# Shaping a nanobody against LolA

The target is LolA from Flavobacteriaceae, an outer membrane lipoprotein carrier protein. Its binding site combines largely hydrophobic strands with two loop segments and includes several charged side chains.

Target sequence: MKNIIQTTFSIFIFLVICNSYGQKNYKFDKIVNNTFSTKYIPNQKHTNLFNTEDDSYHMQIYYSNDSLVSRIFDTKENIVHYFYIDKADSLKLKFIKTKSLKKFVKDYKFEFSEIKENKGSKEVIFKILNNRDKRIAKYKLKIKETEKKLFSIFKLSSLETLLFTEIIPSKNFLILKAKGINTNGKFVEYKLDSIEDINLNVELPE

Starting nanobody: QVQLQESGGGLVQAGGSLRLSCAASGNTSGIFFMGWYRQAPGKEREFVAAIIGRRLKFYADSVKGRFTISRDNAKNTVYLQMNSLKPEDTAVYYCASDNGSYWGQGTQVTVSS

Structure prediction before any mutation:
């Protein structure tokens, strides 16, 4: 051990880091159901949980071989946590494992048009450009203006290749529908089916 | 705190139907899990059905196709529609919520042959 003052300071910093990692606490205030469609896989039902105050993480819930499972993606710590939904004697999320999540930041530019009204609906054109200013994706968005930053609900659920890439619209809105050509040149559709308030706290063991 | 109150139990002939209700009161905003368990005499409590939010539903194999869970958030109420009832469905039915933290008192369902 180094001298007591140096060692104590180093231990405090190290212990804080270890404790935060081993006792990570995730809070979710929204549960969202959406339908996502491609040409080859239409009508995919997605369920995701969000914290509207912290878009560095979100949870997916899905079926795997007749079991309900979930994953928490954490882009601040570059990790993913896996759970199953245990229903044997009570309804619980049971932790399985944590894996590293490879950080991959896209060198893209993002453009949002002005909001246009069309037949009582508010619309925005969303474009993704590469670093040479070539448009590589375009979406027609139907939106609802909001006080909170809710674009992340669409981004985190449906733009998964951009998980680590920050996208900041000039205005706050919720995406109700999206249609477009993605970065792979494929037509995709997104439809918000429901958004509900929840109060879920997930505390990991060590 | 959340309090759960079941209702709608009773005596019914085999092949009949019942609808159970679970009314939640107290701090009900943001309830995540709601579901039904049952316990027959001399047996362990078993899972019946659950709903997450309003749309994600799942069932025990023994009740799939016969039972339907639903949720009315405006009334803070979860329902279990039980059709094609069998004598082996006889049990006390319990409503449960939020990681097993809240349970109702139970409602008796008796299915006669």
């Amino acid at each position: 051990m180094k001298n007591i003052i140096q060692t104590t300071f180093s231990i405090f910093i190290f212990l804080v880091i270890c404790n935060s990692y081993g006792q990570k606490n995730y809070k979710f205030d929204k549960i969202v159901n959406n339908t996502f469609s491609t040409k080859y896989i239409p009508n995919q039902k997605h369920t995701n949980l969000f914290n509207t105050e912290d878009d560095s993480y979100h949870m997916q819930i899905y079926y795997s071989n007749d079991s309900l499972v979930s994953r928490i993606f954490d882009t601040k710590e570059n990790i993913v946590h896996y759970f199953y939904i245990d229903k044997a004697d009570s309804l619980k999320l049971k932790f399985i494992k944590t894996k590293s999540l490879k950080k991959f930041v896209k060198d893209y530019k993002f453009e949002f048009s002005e909001i246009k009204e069309n037949k009582g609906s508010k619309e925005v054109i969303f474009k993704i450009l590469n670093n040479r200013d070539k448009r590589i994706a375009k979406y027609k968005l139907k939106i609802k203006e909001t006080e909170k930053k809710l674009f992340s609900i669409f981004k985190l659920s449906s733009l998964e290749t951009l998980l680590f890439t920050e996208i900041i619209p000039s205005k706050n809105f919720l995406i109700l529908k999206a249609k477009g050509i993605n970065t792979n040149g494929k037509f995709v559709e997104y439809k918000l089916d429901s958004i509900e308030d929840i109060n879920l706290n997930v505390e990991l063991p060590e | 705190q959340v309090q759960l109150q079941e209702s709608g139990g009773g005596l019914v002939q085999a092949g009949g139907s019942l609808r159970l209700s679970c009314a939640a009161s107290g701090n009900t905003s943001g309830i995540f899990f709601m579901g039904w368990y049952r316990q027959a005499p001399g047996k362990e409590r078993e899972f019946v059905a659950a709903i997450i939010g309003r749309r994600l539903k799942f069932y025990a194999d023994s009740v799939k196709g016969r039972f339907t869970i639903s949720r009315d958030n405006a009334k803070n109420t979860v329902y279990l529609q039980m059709n094609s009832l069998k004598p082996e469905d006889t049990a006390v039915y319990y409503c449960a919520s939020d990681n097993g933290s809240y349970w109702g008192q139970g409602t008796q369902v008796t299915v006669s042959s």

Every structure and binding outcome here comes from computation, with nothing measured in the laboratory. Numbering is sequential along each chain and follows no antibody scheme. All mutations are in the binder, and each variant is compared with the reference, the best design so far.

## G30V/F32L

Q: What does G30V/F32L do in CDR1?

A: It scores below the reference. Originally, Gly30 forms a backbone hydrogen bond with target Asn199, and Phe32 rests against target Leu49, Ile61, Ile198 and Leu200. The variant has no reliable pose, and either mutation could be responsible.

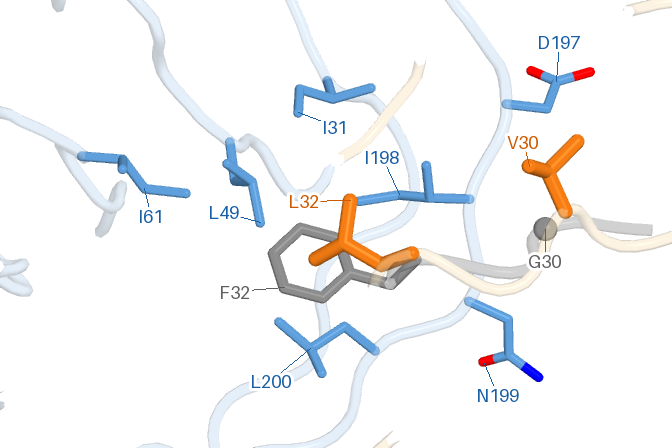
G30V/F32L near target Leu49, Ile61 and Asn199, with old side chains gray, new ones orange and target residues blue. Only one of the repeated predictions is pictured each time, with dashes for its possible hydrogen bonds; a bond that most other predictions lack is treated as absent in the text.

## I52L

Q: Does the isomer swap I52L matter in CDR2?

A: Predicted affinity decreases. Ile52 only grazes target Ile31, Ile61 and Ile85, yet leucine leaves the pose uncertain. Such light contacts do not explain the loss.

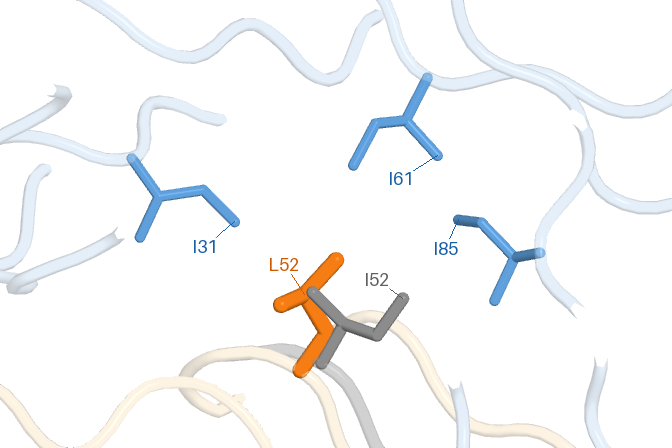
I52L beside target Ile31, Ile61 and Ile85.

## F33M

Q: How does F33M fare in CDR1?

A: It brings a large predicted gain and becomes the reference. Met33 keeps the ring's contacts with target Ile85 and Leu91 and adds Lys92, while binder Phe32 trades target Ile198 for Leu93. A flexible hydrophobic chain probably fits this surface better than a rigid ring.

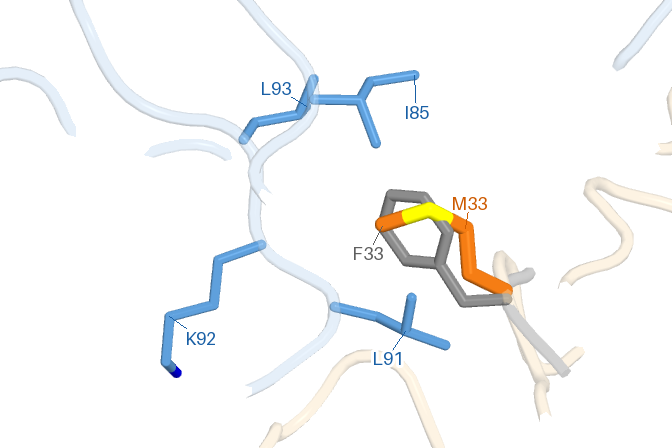
F33M with target Ile85, Leu91, Lys92 and Leu93.

## G53Q

Q: What follows from G53Q in CDR2?

A: The variant is inferior by the score. Gly53 hardly reaches the target, whereas glutamine packs against target Ile31 and Glu196 and hydrogen-bonds to Asn33 and Ser194. However, binder Arg54 loses its packing and backbone hydrogen bond with Glu196, which may outweigh the additions.

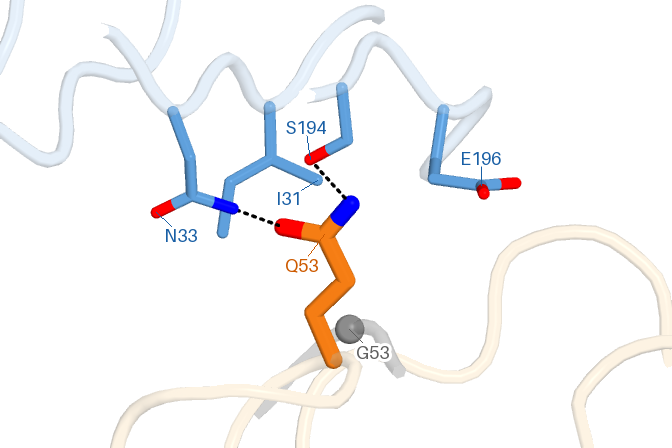
G53Q among target Ile31, Asn33, Ser194 and Glu196.

## F32H/A96W

Q: What happens with F32H/A96W, spanning CDR1 and CDR3?

A: Predicted affinity decreases sharply, and no dependable pose emerges. Histidine brings polarity to a ring that sits among hydrophobic target residues, while tryptophan adds bulk where Ala96 just brushes target Leu91. Either could do harm.

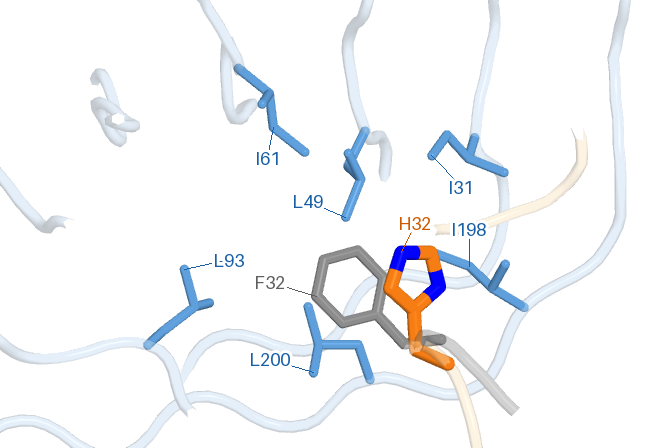
F32H, laid onto the earlier design's pose, near target Leu49, Ile61, Leu93 and Leu200.

## A96F

Q: And A96F alone?

A: It scores far below the reference. Phe96 packs against target Leu91, but binder Met33 loses target Ile85 and Lys92, and binder Phe32 loses Leu93. The ring seems to disturb CDR1's packing.

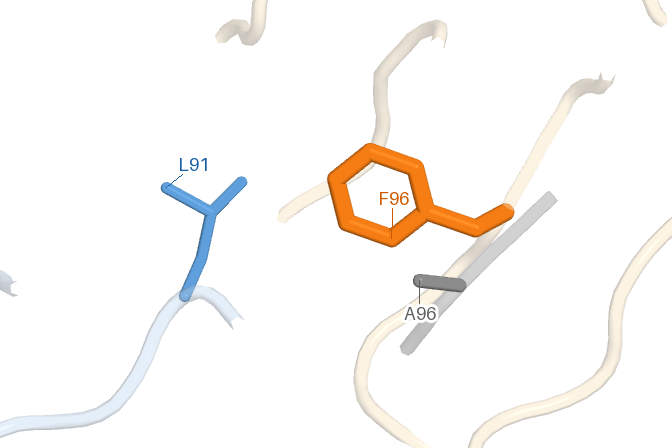
A96F beside target Leu91.

## G30P/F58D

Q: How does G30P/F58D, in CDR1 and CDR2, compare?

A: It is superior by the score, and both mutations carry forward. Pro30 retains the backbone bond to target Asn199 and adds packing on Asp197 and Ile198. Asp58 gives up phenylalanine's contact with target Leu68 but forms a salt bridge with Lys87. Loop stiffening and charge pairing are both plausible, though their shares cannot be separated.

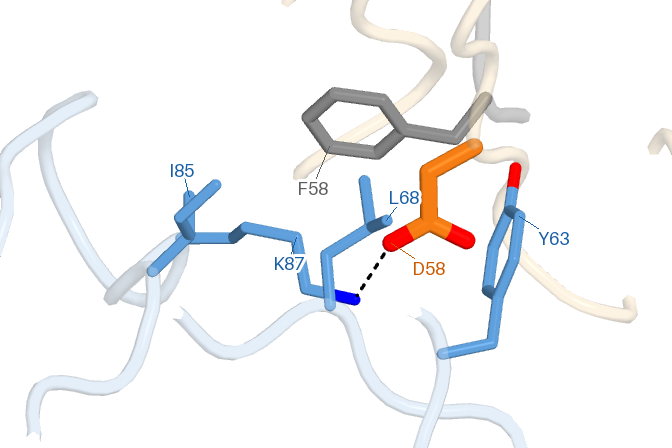
F58D near target Tyr63, Leu68 and Lys87.

## A96M

Q: What does A96M do in CDR3?

A: Predicted affinity is about unchanged, so Ala96 stays. Methionine packs against target Leu91, while binder Tyr37 loses that contact. Flexibility may make it more tolerable than phenylalanine.

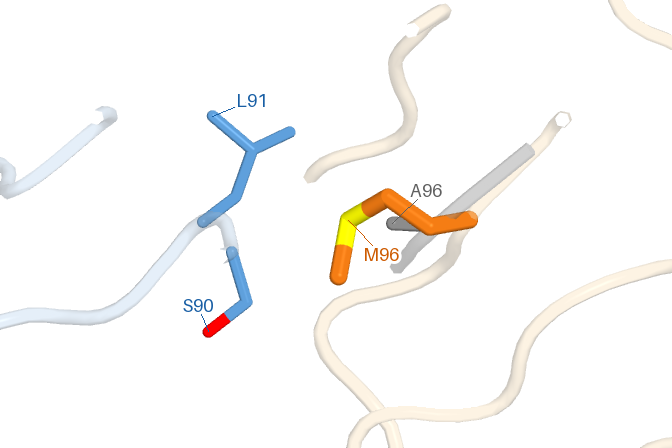
A96M near target Ser90 and Leu91.

## F32Y/M34L

Q: What comes of F32Y/M34L in CDR1?

A: The result is a large predicted loss. Tyr32 keeps target Leu49 and Leu200 and gains Ile198, but loses Ile31 and Ile61. Position 34 only skims target Leu91 either way. A hydroxyl may suit this hydrophobic patch poorly, although M34L could also contribute.

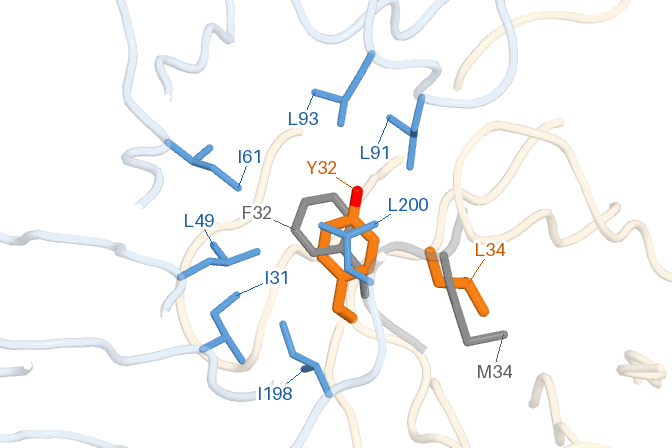
F32Y/M34L near target Leu49, Ile61, Leu91 and Leu200.

## S29H/D58E

Q: Where does S29H/D58E, in CDR1 and CDR2, land?

A: It scores roughly level and is not kept. His29 still touches target Asn199 but lacks serine's hydrogen bond. Glu58 preserves the salt bridge to target Lys87, hydrogen-bonds to Tyr63 and packs on Tyr63 and Leu68. The effects may cancel, or both may be small.

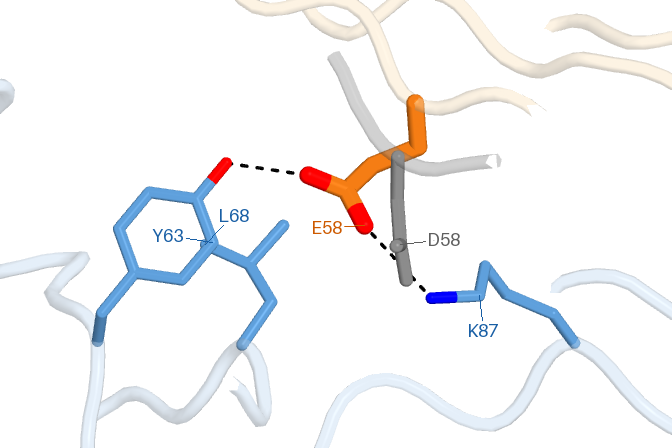
D58E with target Tyr63, Leu68 and Lys87.

## S97D

Q: Does S97D in CDR3 make a difference?

A: Hardly any by the score, so Ser97 remains. Both residues make only glancing contact with target Leu91, and the new charge finds no partner on the target.

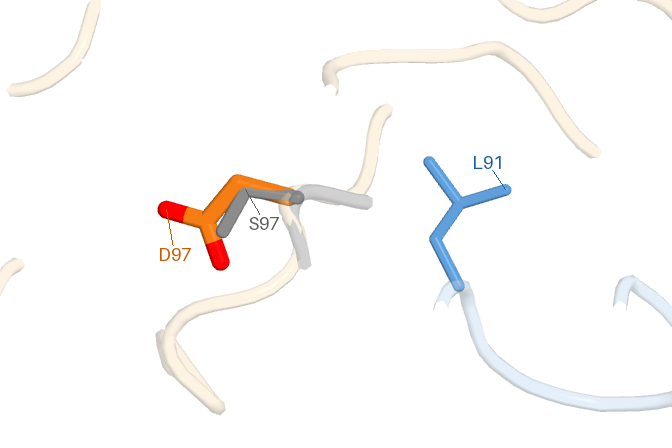
S97D near target Leu91.

## P30M/L56G

Q: What is the effect of P30M/L56G?

A: It is far inferior by the score, with no trustworthy pose. Methionine removes proline's constraint on CDR1, and glycine removes the CDR2 side chain covering target Thr47, Ile61, Tyr63 and Leu68. Both loops may loosen, but neither mutation is isolated.

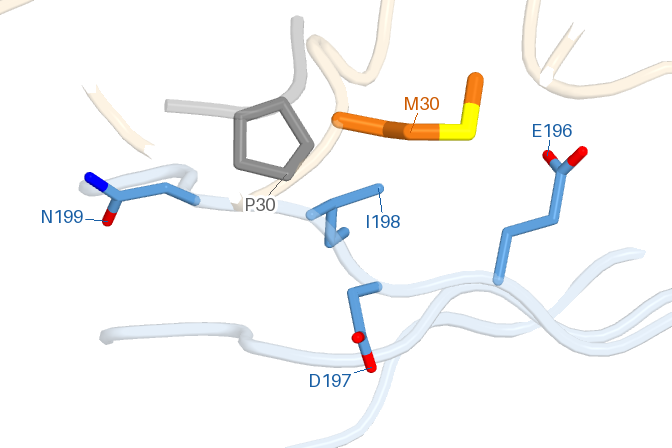
P30M beside target Asp197, Ile198 and Asn199.

## F32V

Q: How does F32V perform in CDR1?

A: Predicted affinity decreases. Valine touches target Ile198 and Leu200 but loses Ile31, Leu49 and Ile61. It appears too short to span the patch, so hydrophobicity alone seems insufficient.

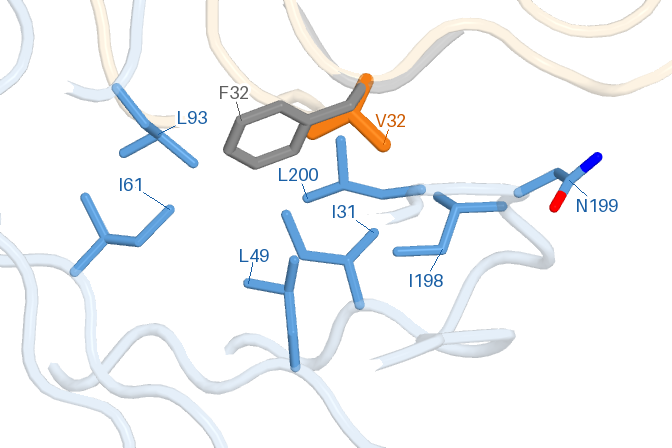
F32V near target Leu49, Ile61, Ile198 and Leu200.

## L56F

Q: What about L56F in CDR2?

A: The score is essentially the same, and Leu56 stays. Both side chains lie against target Thr47, Ile61, Tyr63 and Leu68, suggesting that leucine already covers the useful surface.

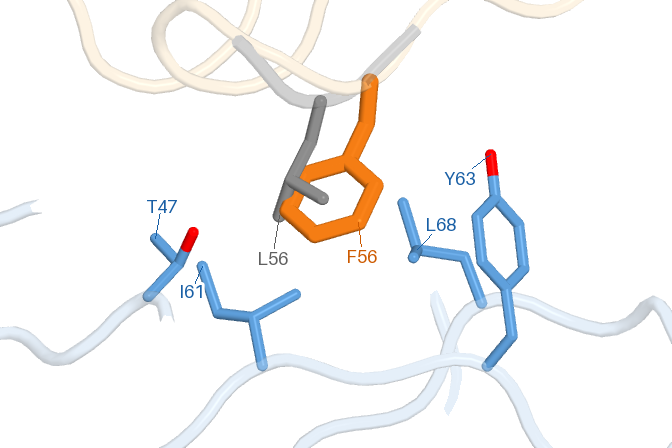
L56F against target Thr47, Ile61, Tyr63 and Leu68.

## G35D

Q: What does G35D do at the end of CDR1?

A: It causes a large predicted loss and leaves the pose unresolved. Gly35 sits just within reach of target Leu91. Aspartate may crowd that hydrophobic side chain or bury an unpaired charge.

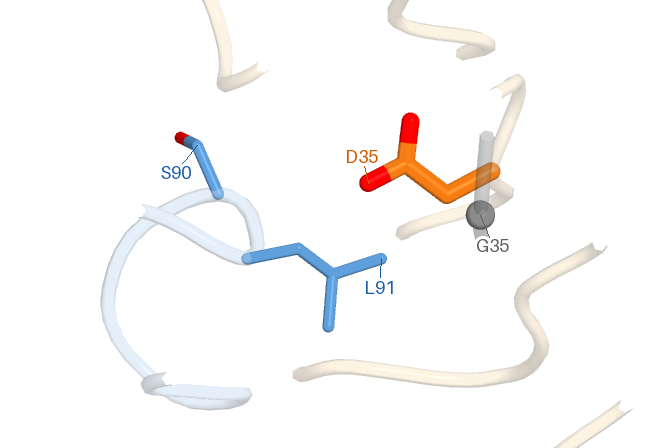
G35D near target Ser90 and Leu91.

## M33H

Q: How does M33H compare in CDR1?

A: It scores far below the reference. Histidine keeps target Leu91 and hydrogen-bonds to its backbone, but loses Ile85 and Lys92. The pose shifts, and framework Tyr37 loses packing on target Lys87, Asp89 and Leu91. As with phenylalanine, a rigid ring seems less suitable than methionine.

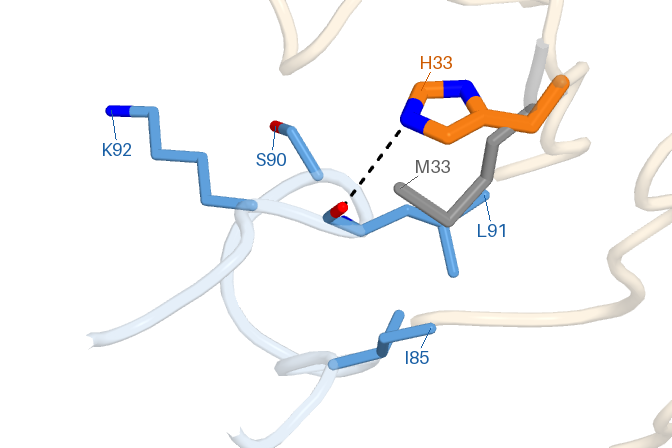
M33H with target Ile85, Leu91 and Lys92.

## R54S

Q: What happens with R54S in CDR2?

A: Predicted affinity increases, making this the new reference. Arginine's salt bridge and packing with target Glu196 give way to serine's backbone and side-chain hydrogen bonds to the same residue. A short polar group may hold Glu196 at less cost in flexibility.

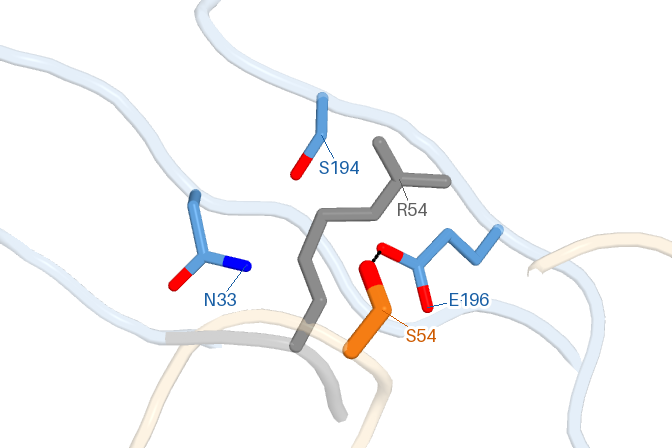
R54S near target Asn33, Ser194 and Glu196.

## S54T

Q: What does S54T change at the same position?

A: Predicted affinity holds about steady, so Ser54 stays. Threonine keeps both hydrogen bonds to target Glu196 and adds packing there. The shared hydroxyl probably matters more than the extra methyl.

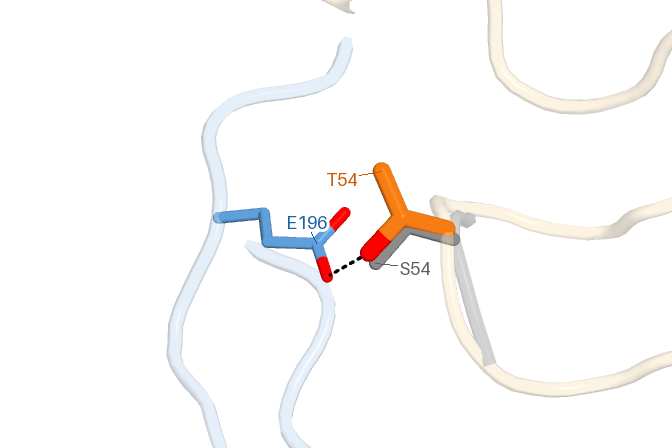
S54T beside target Glu196.

## What this target wants

The best design carries G30P/F33M/R54S/F58D. It scores far above the start, and its interface is predicted with confidence.

Final nanobody: QVQLQESGGGLVQAGGSLRLSCAASGNTSPIFMMGWYRQAPGKEREFVAAIIGSRLKDYADSVKGRFTISRDNAKNTVYLQMNSLKPEDTAVYYCASDNGSYWGQGTQVTVSS

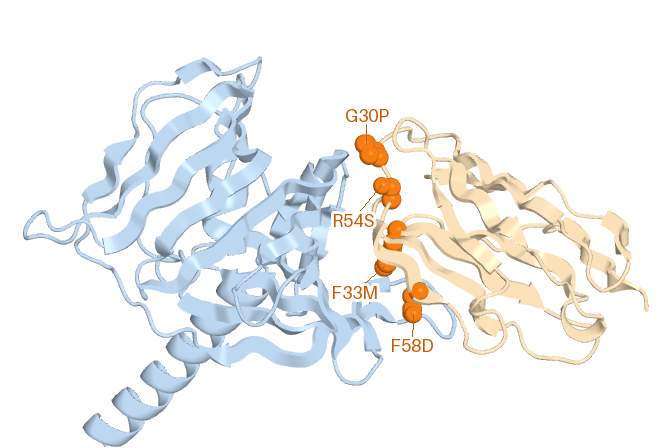
The final complex, with target pale blue, binder pale orange and side chains differing from the start as orange spheres.

The predictions favor a hydrophobic center: binder Phe32 across target Leu49, Ile61, Leu93 and Leu200, flexible Met33 against target Ile85, Leu91 and Lys92, and leucine or phenylalanine at binder position 56 over target Thr47 and Ile61.

Around it, they favor a small hydroxyl side chain at binder position 54 for target Glu196. They also favor Pro30, beside target Asp197 and Ile198, together with an acid at 58 facing target Lys87, though these two gain only as a pair in this series. Binder Ser29 hydrogen-bonds to target Asn199, and framework Tyr37 and Phe47 support the target's Lys87 loop.

In the binder, the predictions discourage shrinking Phe32, rings at 33 or 96, aspartate at 35, leucine at 52 and glutamine at 53. Added contacts alone do not ensure a predicted gain, especially when they displace a neighbor's.